# A nanobody against a PPC domain protein, mutation by mutation

The target was a PPC domain-containing protein from Methanomicrobia: MSSVFSLSPGRHLLWSPDHGSEIVASIIDLAERLEVRCGTVAAIGALTEATLGFYDQEAHEYRTIEIERPMEIAGLLGNISIRDGRPFLHAHATLADSKGDVMGGHLTRGMVFAAEVHLQELLGTPPVRVHDPNTDLFLWRSGD

The starting design was a nanobody of 112 residues: EVQLVESGGGLVQAGGSLRLSCVASGIGANTDNMAWYRQPPGNERDWVATISGDKTRYADSVKGRFTVSRDNAKNTLYLQMNSLEPEDTATYYCWDFDDQIWGQGTLVTVSS

A model of the two together, with the target as the first chain:
């Protein structure tokens, strides 16, 4: 059974990353400046470019899709936890194109046309990501 | 842990060139998905260039003047900056998309 992290609500941070910024780097930059060590993230908006990842469970490596066209952020869901002593955003996005066709996956890069982000800080001992030899992913370590 | 260290910044006259380096070190370090950003004095960080796999992308303001490249054997990312202008004055950072880390930055000052 995996550990359960019992955390308390902290700040609600609501902002719009600048046009032309990159959404993942913008969220991490804010988390570092405000010392957010754990939280949940949601966003809506639009991107001009994006990189989505799909984890190949047999090869233990990411395969990527490069999106070089306007996309609506129908949903971005993620969390912030600690990796190597720094805040790390694990986020997935559901993106829709001009025809309404949808694709999604692990979001590594999204260039902002316009976006609205909510970061809900969680207080307490944050989850820490460590290498997991079974998956070769960085997963939350059990506490104690 | 992965660390990024930039170098190669300095003072240069308008029209000149500089080459920046960013060395990735530590267990699991690589240069597969990297970017250059810059922070002009008193402003937010702005995206400059991205290299991912064999693909590169550039901000409109630097297209044709800057070239991003890498040497995977040395885990090093490069930014060749030509035809520099005073508005290119900034602290330049490398960013690793996979590990979500910034380097310490290297200052480039372009004088008129």
């Amino acid at each position: 059974m995996s550990s359960v992290f019992s955390l308390s609500p902290g700040r609600h941070l609501l902002w719009s990353p600048d046009h032309g910024s990159e959404i993942v780097a913008s969220i991490i930059d804010l988390a570092e400046r405000l010392e957010v060590r754990c939280g949940t993230v949601a966003a809506i908006g639009a991107l001009t470019e994006a990189t989505l990842g799909f984890y190949d469970q047999e090869a233990h490596e990411y395969r990527t899709i490069e999106i070089e066209r306007p996309m609506e952020i129908a949903g971005l869901l993620g969390n912030i936890s600690i990796r190597d002593g720094r805040p790390f955003l694990h986020a997935h996005a559901t993106l829709a194109d001009s025809k309404g066709d949808v694709m999604g996956g692990h979001l590594t890069r999204g260039m902002v046309f316009a976006a609205e982000v909510h970061l809900q800080e969680l207080l307490g001992t944050p989850p820490v990501r460590v290498h997991d030899p079974n998956t070769d992913l960085f997963l939350w370590r059990s506490g104690d | 842990e992965v660390q990024l260290v930039e170098s190669g910044g300095g003072l240069v006259q308008a029209g000149g060139s500089l080459r920046l380096s960013c060395v990735a070190s530590g267990i699991g370090a690589n240069t597969d998905n990297m970017a250059w950003y810059r922070q002009p004095p008193g402003n937010e960080r702005d995206w400059v260039a991205t290299i991912s796999g064999d693909k590169t992308r550039y901000a409109d303001s630097v297209k044709g003047r800057f070239t991003v490249s890498r040497d995977n054997a040395k885990n090093t990312l490069y930014l060749q900056m030509n035809s520099l202008e005073p508005e290119d004055t900034a602290t330049y950072y490398c960013w690793d998309f996979d590990d979500q880390i910034w380097g310490q930055g290297t200052l480039v000052t372009v004088s008129s």

The site spanned helices, strands and loops. The binder's CDR3 lay against target A25 and I28 on a helix, F88 and L89 on a strand, and the arginines R83, R86 and R109, while CDR2 met target E66 and E68. Numbering is sequential along each chain, rather than by an antibody scheme.

All structures and binding outcomes here were computed, not measured. Every mutation was in the binder, and each variant was compared with the working design, the best up to that point.

## R57→K

In CDR2, R57 formed a salt bridge with target E68. With lysine, computed binding stayed about level, and the mutation was not kept. K57 paired with target E49 instead, apparently an even trade.

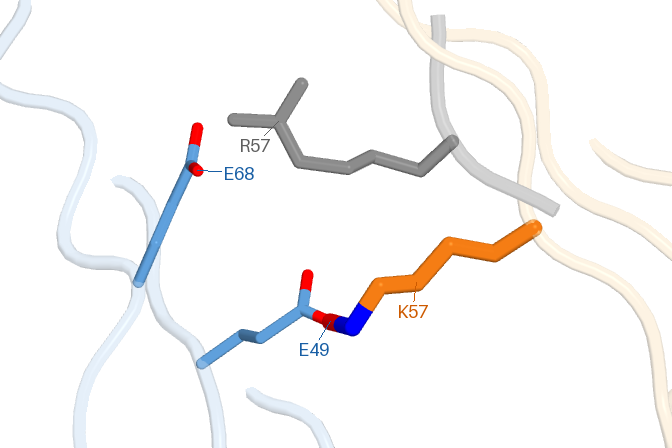
R57→K near target E49 and E68, with old side chains gray, new ones orange and target residues blue. Throughout, dashed lines are the polar contacts of just the one model drawn; the text follows the consensus of the predictions, so the two can differ.

## F97→W + D98→E

In CDR3, F97 packed against target E22 and R109, while D98 only grazed R83 and F88. The predicted effect was neutral, and the starting design stayed. W97 lay on target T108 and R109, E98 remained peripheral, and binder I101 lost target R86.

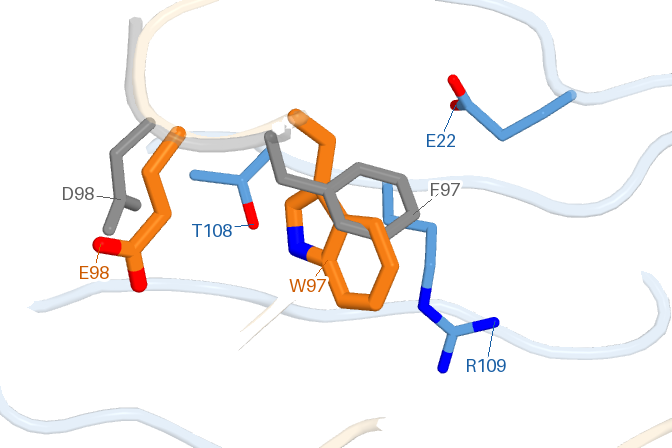
F97→W + D98→E beside target E22, T108 and R109.

## S52→L

S52 made a hydrogen bond to target E66. Computed binding went up, making this the working design. L52 packed on target R109, and binder Q100 gained target I28. Covering the arginine's hydrocarbon stem was probably worth more than an exposed hydrogen bond.

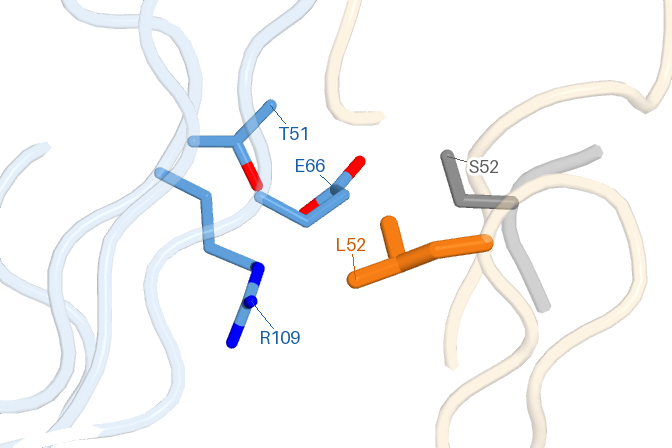
S52→L among target T51, E66 and R109.

## F97→W + D99→G

F97 rested on target E22 and R109, and D99 paired with R83. The predicted effect was strongly negative. W97 kept those partners and added T108, but G99 hardly reached the target. Since tryptophan had been tolerated earlier, suspicion fell on glycine, which removed a side chain and may have loosened the loop.

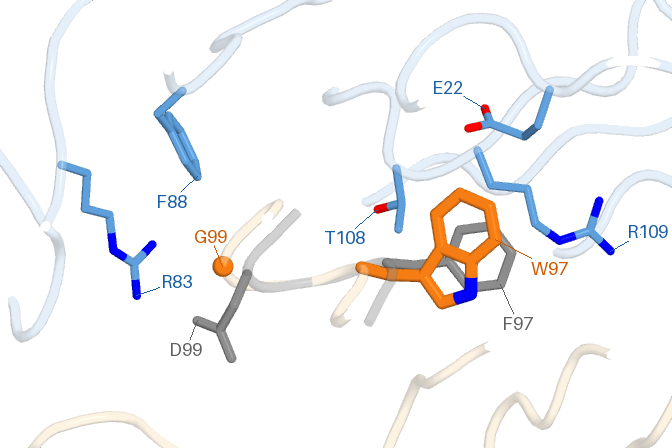
F97→W + D99→G with target E22, R83, F88, T108 and R109.

## L52→I + D98→S + D99→Y

L52 covered target R109, D98 sat at the margin, and D99 bridged to target R83. Computed binding went down. The nanobody adopted a different pose, with I52 on target D29 and Y99 on T108, so no single mutation could be blamed.

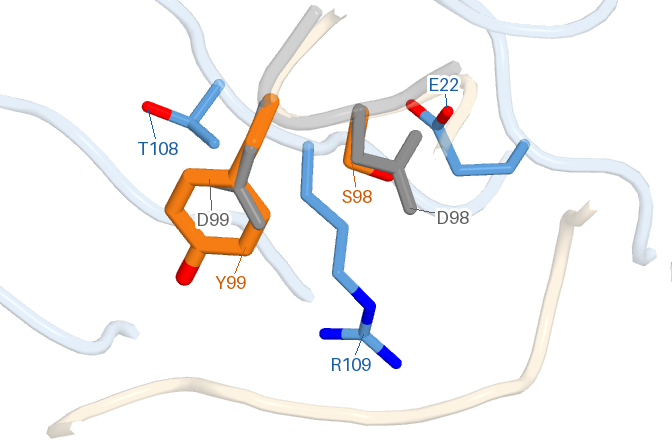
D98→S + D99→Y near target E22, T108 and R109, with the earlier binder laid onto the variant's pose.

## I101→Y

I101 leaned on target R86. Tyrosine had a negative predicted effect. It met the same arginine, so the contacts left the drop unexplained.

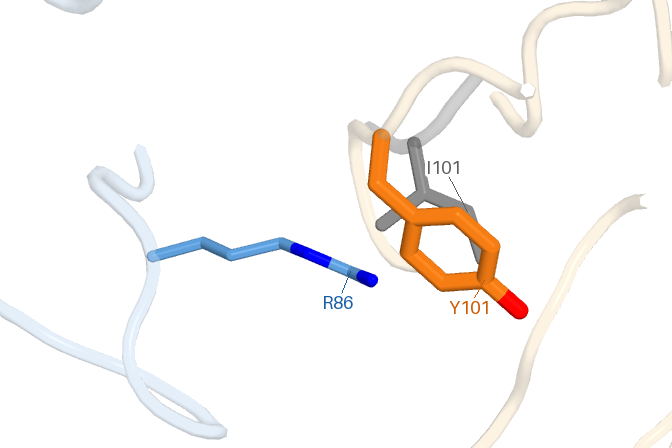
I101→Y beside target R86.

## D98→A + Q100→N

D98 made only glancing contact, but Q100 nestled among target V24, I28, F88 and L89 and hydrogen-bonded to the L89 backbone. Computed binding fell sharply, and the variant could not be placed reliably. Asparagine, a carbon shorter, may have failed to reach that backbone, though alanine could also have contributed.

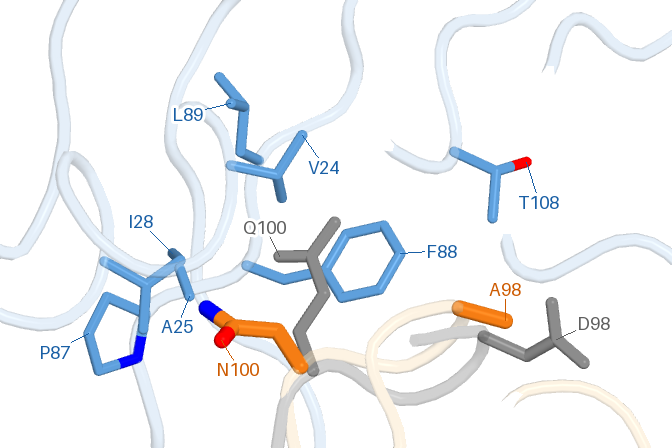
D98→A + Q100→N laid onto the earlier pose, with target V24, A25, I28, P87, F88, L89 and T108.

## L52→R + W95→F + I101→W

These residues touched target R109, the helix at A25 and I28, and R86, respectively. The predicted effect was large and negative. R52 found a salt bridge with target E66 and W101 stayed on R86, but F95 had no stable partner. Losing the broad indole's cover of the helix was a plausible cause.

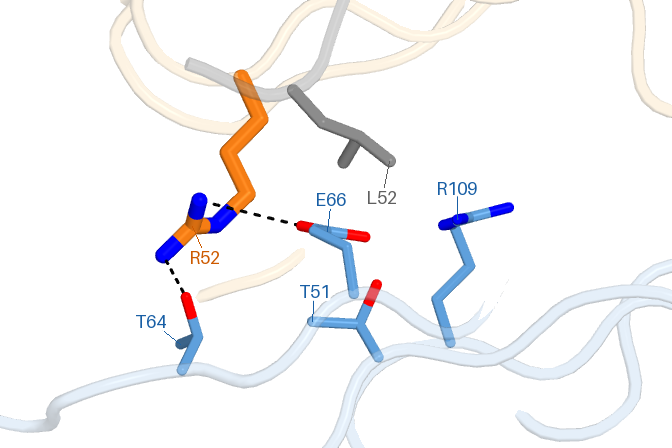
L52→R among target T51, T64, E66 and R109.

## F97→Y + D99→M

F97 contacted target E22 and R109, and D99 held its salt bridge to R83. Computed binding rose, and both mutations entered the working design. Y97 added target T108, while M99 packed along R83. Position 99 evidently did not require a charge, although the gain could have come from either mutation.

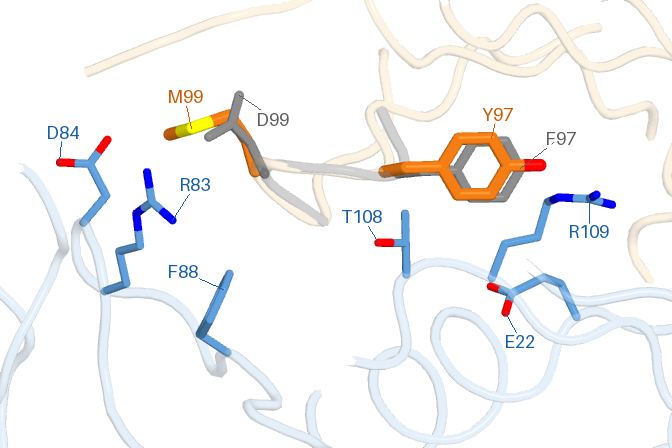
F97→Y + D99→M with target E22, R83, D84, F88, T108 and R109.

## G28→F + N30→K + R57→K

In CDR1, neither G28 nor N30 had a lasting target contact; R57 by then paired with target E49 and E68. The predicted effect was positive, and all three mutations were carried forward.

F28 reached a new patch, target H131 and F138, while K30 stayed free. K57 kept both salt bridges and lay against target R109 despite their like charges. Binder K55 also paired with target E68, and L52 gained E66. Since R57→K alone had been neutral earlier, the new aromatic packing was the likeliest contributor, though it was not isolated.

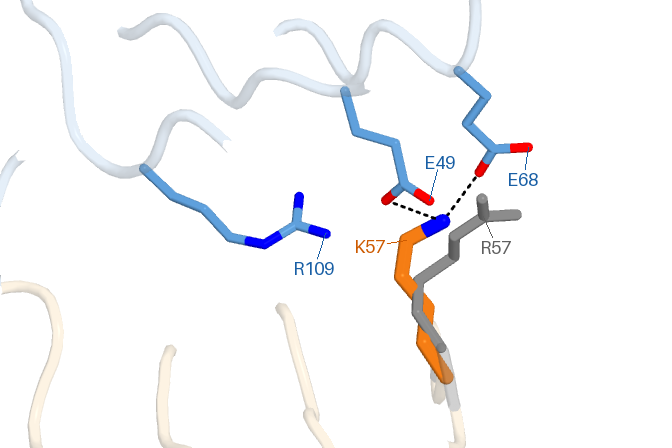
R57→K near target E49, E68 and R109.

## K57→F

K57 bridged target E49 and E68 and touched R109. Computed binding declined. F57 packed on E68 without any charge pairing, suggesting that this acidic patch preferred a cation.

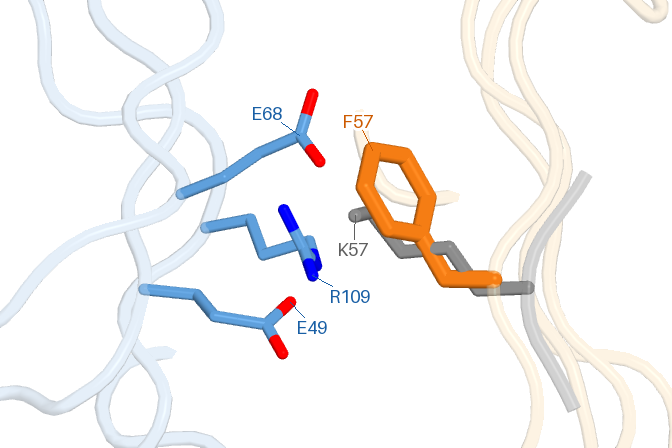
K57→F beside target E49, E68 and R109.

## F28→A + Y97→R + I101→V

F28 lay on target H131 and F138, Y97 on E22 and R109, and I101 on R86. The predicted effect was severely negative, with no dependable pose. Trimming two hydrophobic side chains while putting a positive charge near target R109 could have hurt in several ways.

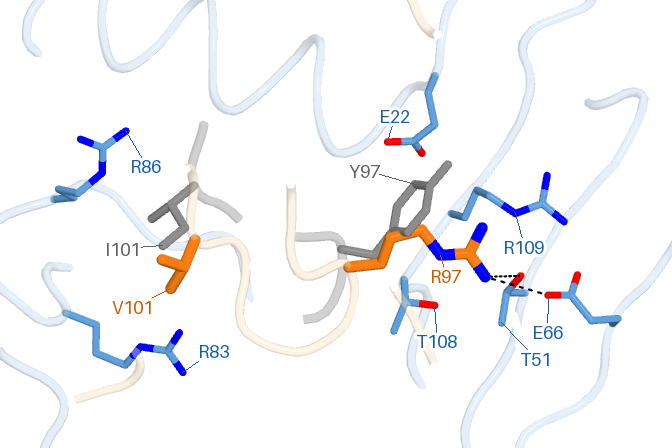
Y97→R + I101→V with target E22, T51, E66, R83, R86, T108 and R109.

## Y97→F + D98→Y

Y97 sat against target E22 and R109, and D98 skimmed R83, F88 and T108. Down went computed binding. F97 kept the same partners and Y98 packed on target T108, but binder L52 lost target E66 and binder K57 lost target R109. Either the missing hydroxyl or the added bulk may have disturbed CDR2's seating.

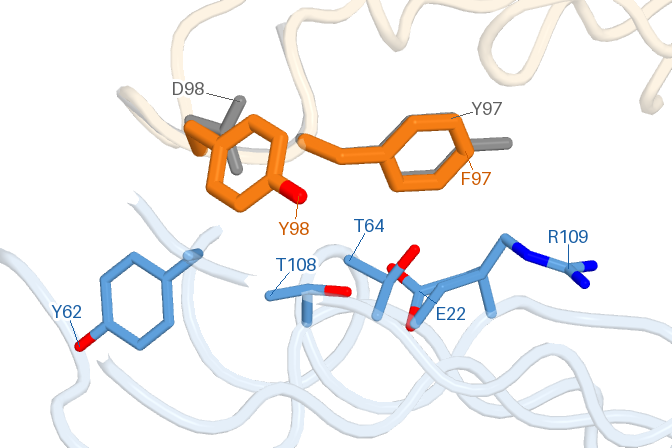
Y97→F + D98→Y among target E22, Y62, T64, T108 and R109.

## Y97→G + D98→G + M99→I

This stretch ran from target E22 and R109, under Y97, past the loosely engaged D98 to target R83, under M99. The predicted effect was negative. All three replacements merely brushed the target, and binder F28 lost target H131. Adjacent glycines probably cost both packing and rigidity.

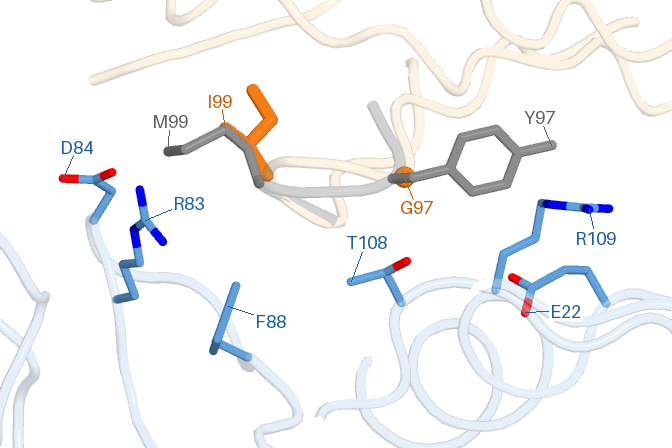
Y97→G + M99→I with target E22, R83, D84, F88, T108 and R109.

## L52→N + W95→A + Y97→I

L52 packed on target E66 and R109, W95 on A25 and I28, and Y97 on E22 and R109. Computed binding dropped steeply. The pose shifted: N52 hydrogen-bonded to target T64, I97 met T108, and A95 lost the helix. Framework Y37 picked up target E22 and A25, seemingly a poor substitute for the lost rings.

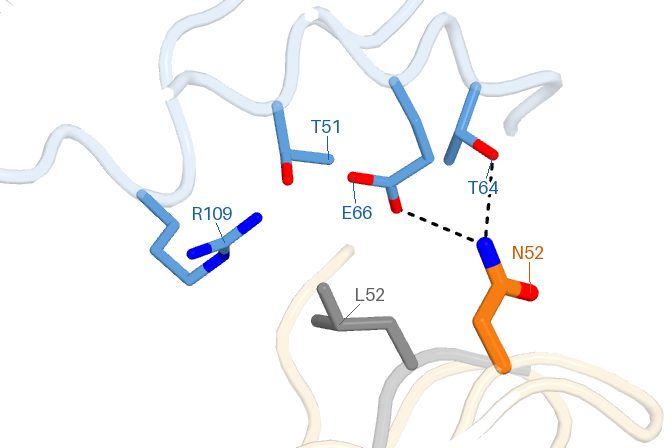
L52→N near target T51, T64, E66 and R109.

## Y97→H

Y97 spanned target E22 and R109. For histidine, the predicted effect was negative. H97 retained only R109, and the binder's N-terminus lost polar links to target D84 and R86. The smaller ring probably covered this surface less well.

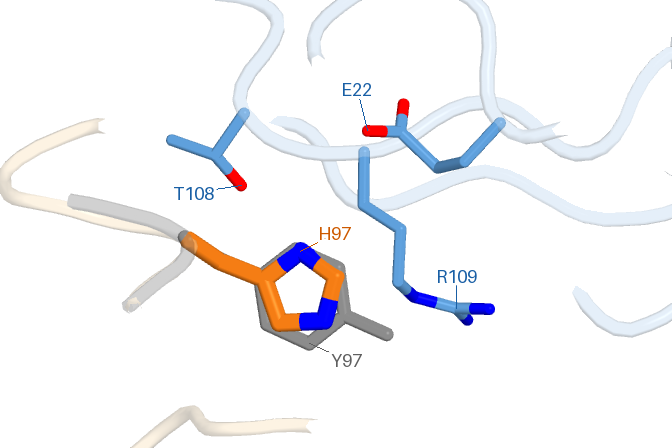
Y97→H beside target E22, T108 and R109.

## F28→I + K57→Y

F28 rested on target H131 and F138, and K57 paired with E49 and E68. Computed binding went down. I28 made no steady contact, and Y57 offered target E68 a hydrogen bond and packing in place of the salt bridges. Both changes plausibly contributed.

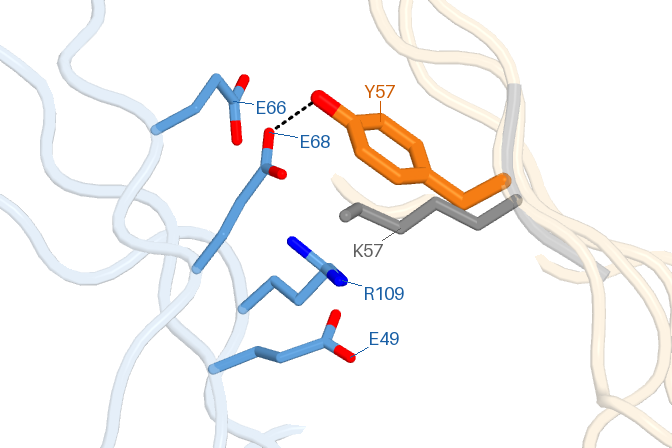
K57→Y with target E49, E66, E68 and R109.

## F28→R + K57→S

The same binder residues changed, F28 on target H131 and F138 and K57 on the glutamates. The predicted effect was heavily negative. R28 held only F138, and S57 no longer engaged the target, probably being too short and lacking the charge.

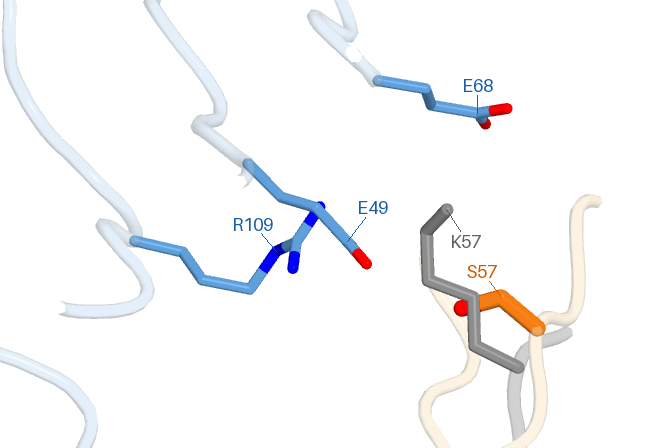
K57→S near target E49, E68 and R109.

## The final design and the target's preferences

The best design carried G28→F + N30→K + S52→L + R57→K + F97→Y + D99→M. Its computed binding was far above the start's, and its interface was confidently predicted.

Its sequence was: EVQLVESGGGLVQAGGSLRLSCVASGIFAKTDNMAWYRQPPGNERDWVATILGDKTKYADSVKGRFTVSRDNAKNTLYLQMNSLEPEDTATYYCWDYDMQIWGQGTLVTVSS

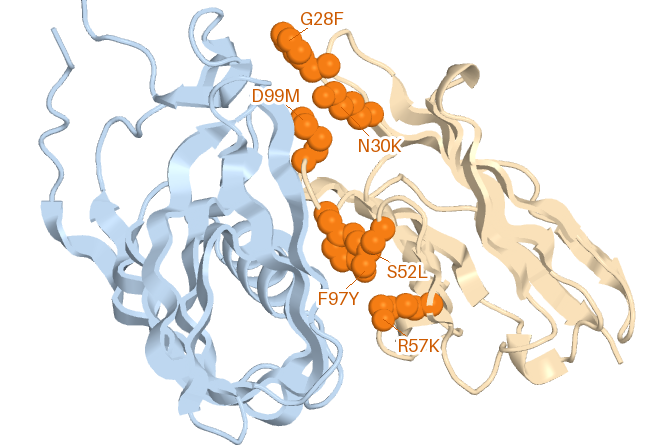
The whole final complex, with the target pale blue, the binder pale orange and side chains that differ from the start as orange spheres.

The predictions favored a CDR3 anchored by W95 on the target's A25 and I28 and by Q100 at its L89 backbone, though both were changed only alongside other residues. The target's arginines were well served by packing: binder L52 and a large aromatic ring, such as Y97, on R109, M99 on R83, and I101 on R86. The acidic target pair E49 and E68 favored lysine or arginine at binder position 57, supported by K55, and target H131 and F138 appeared to suit phenylalanine at 28. Binder positions 30 and 98 contributed little direct contact.

The predictions argued against glycines at 97 to 99, smaller side chains at 95, 97 or 100, bulky aromatics at 101, and loss of either the ring at 28 or the positive charge at 57.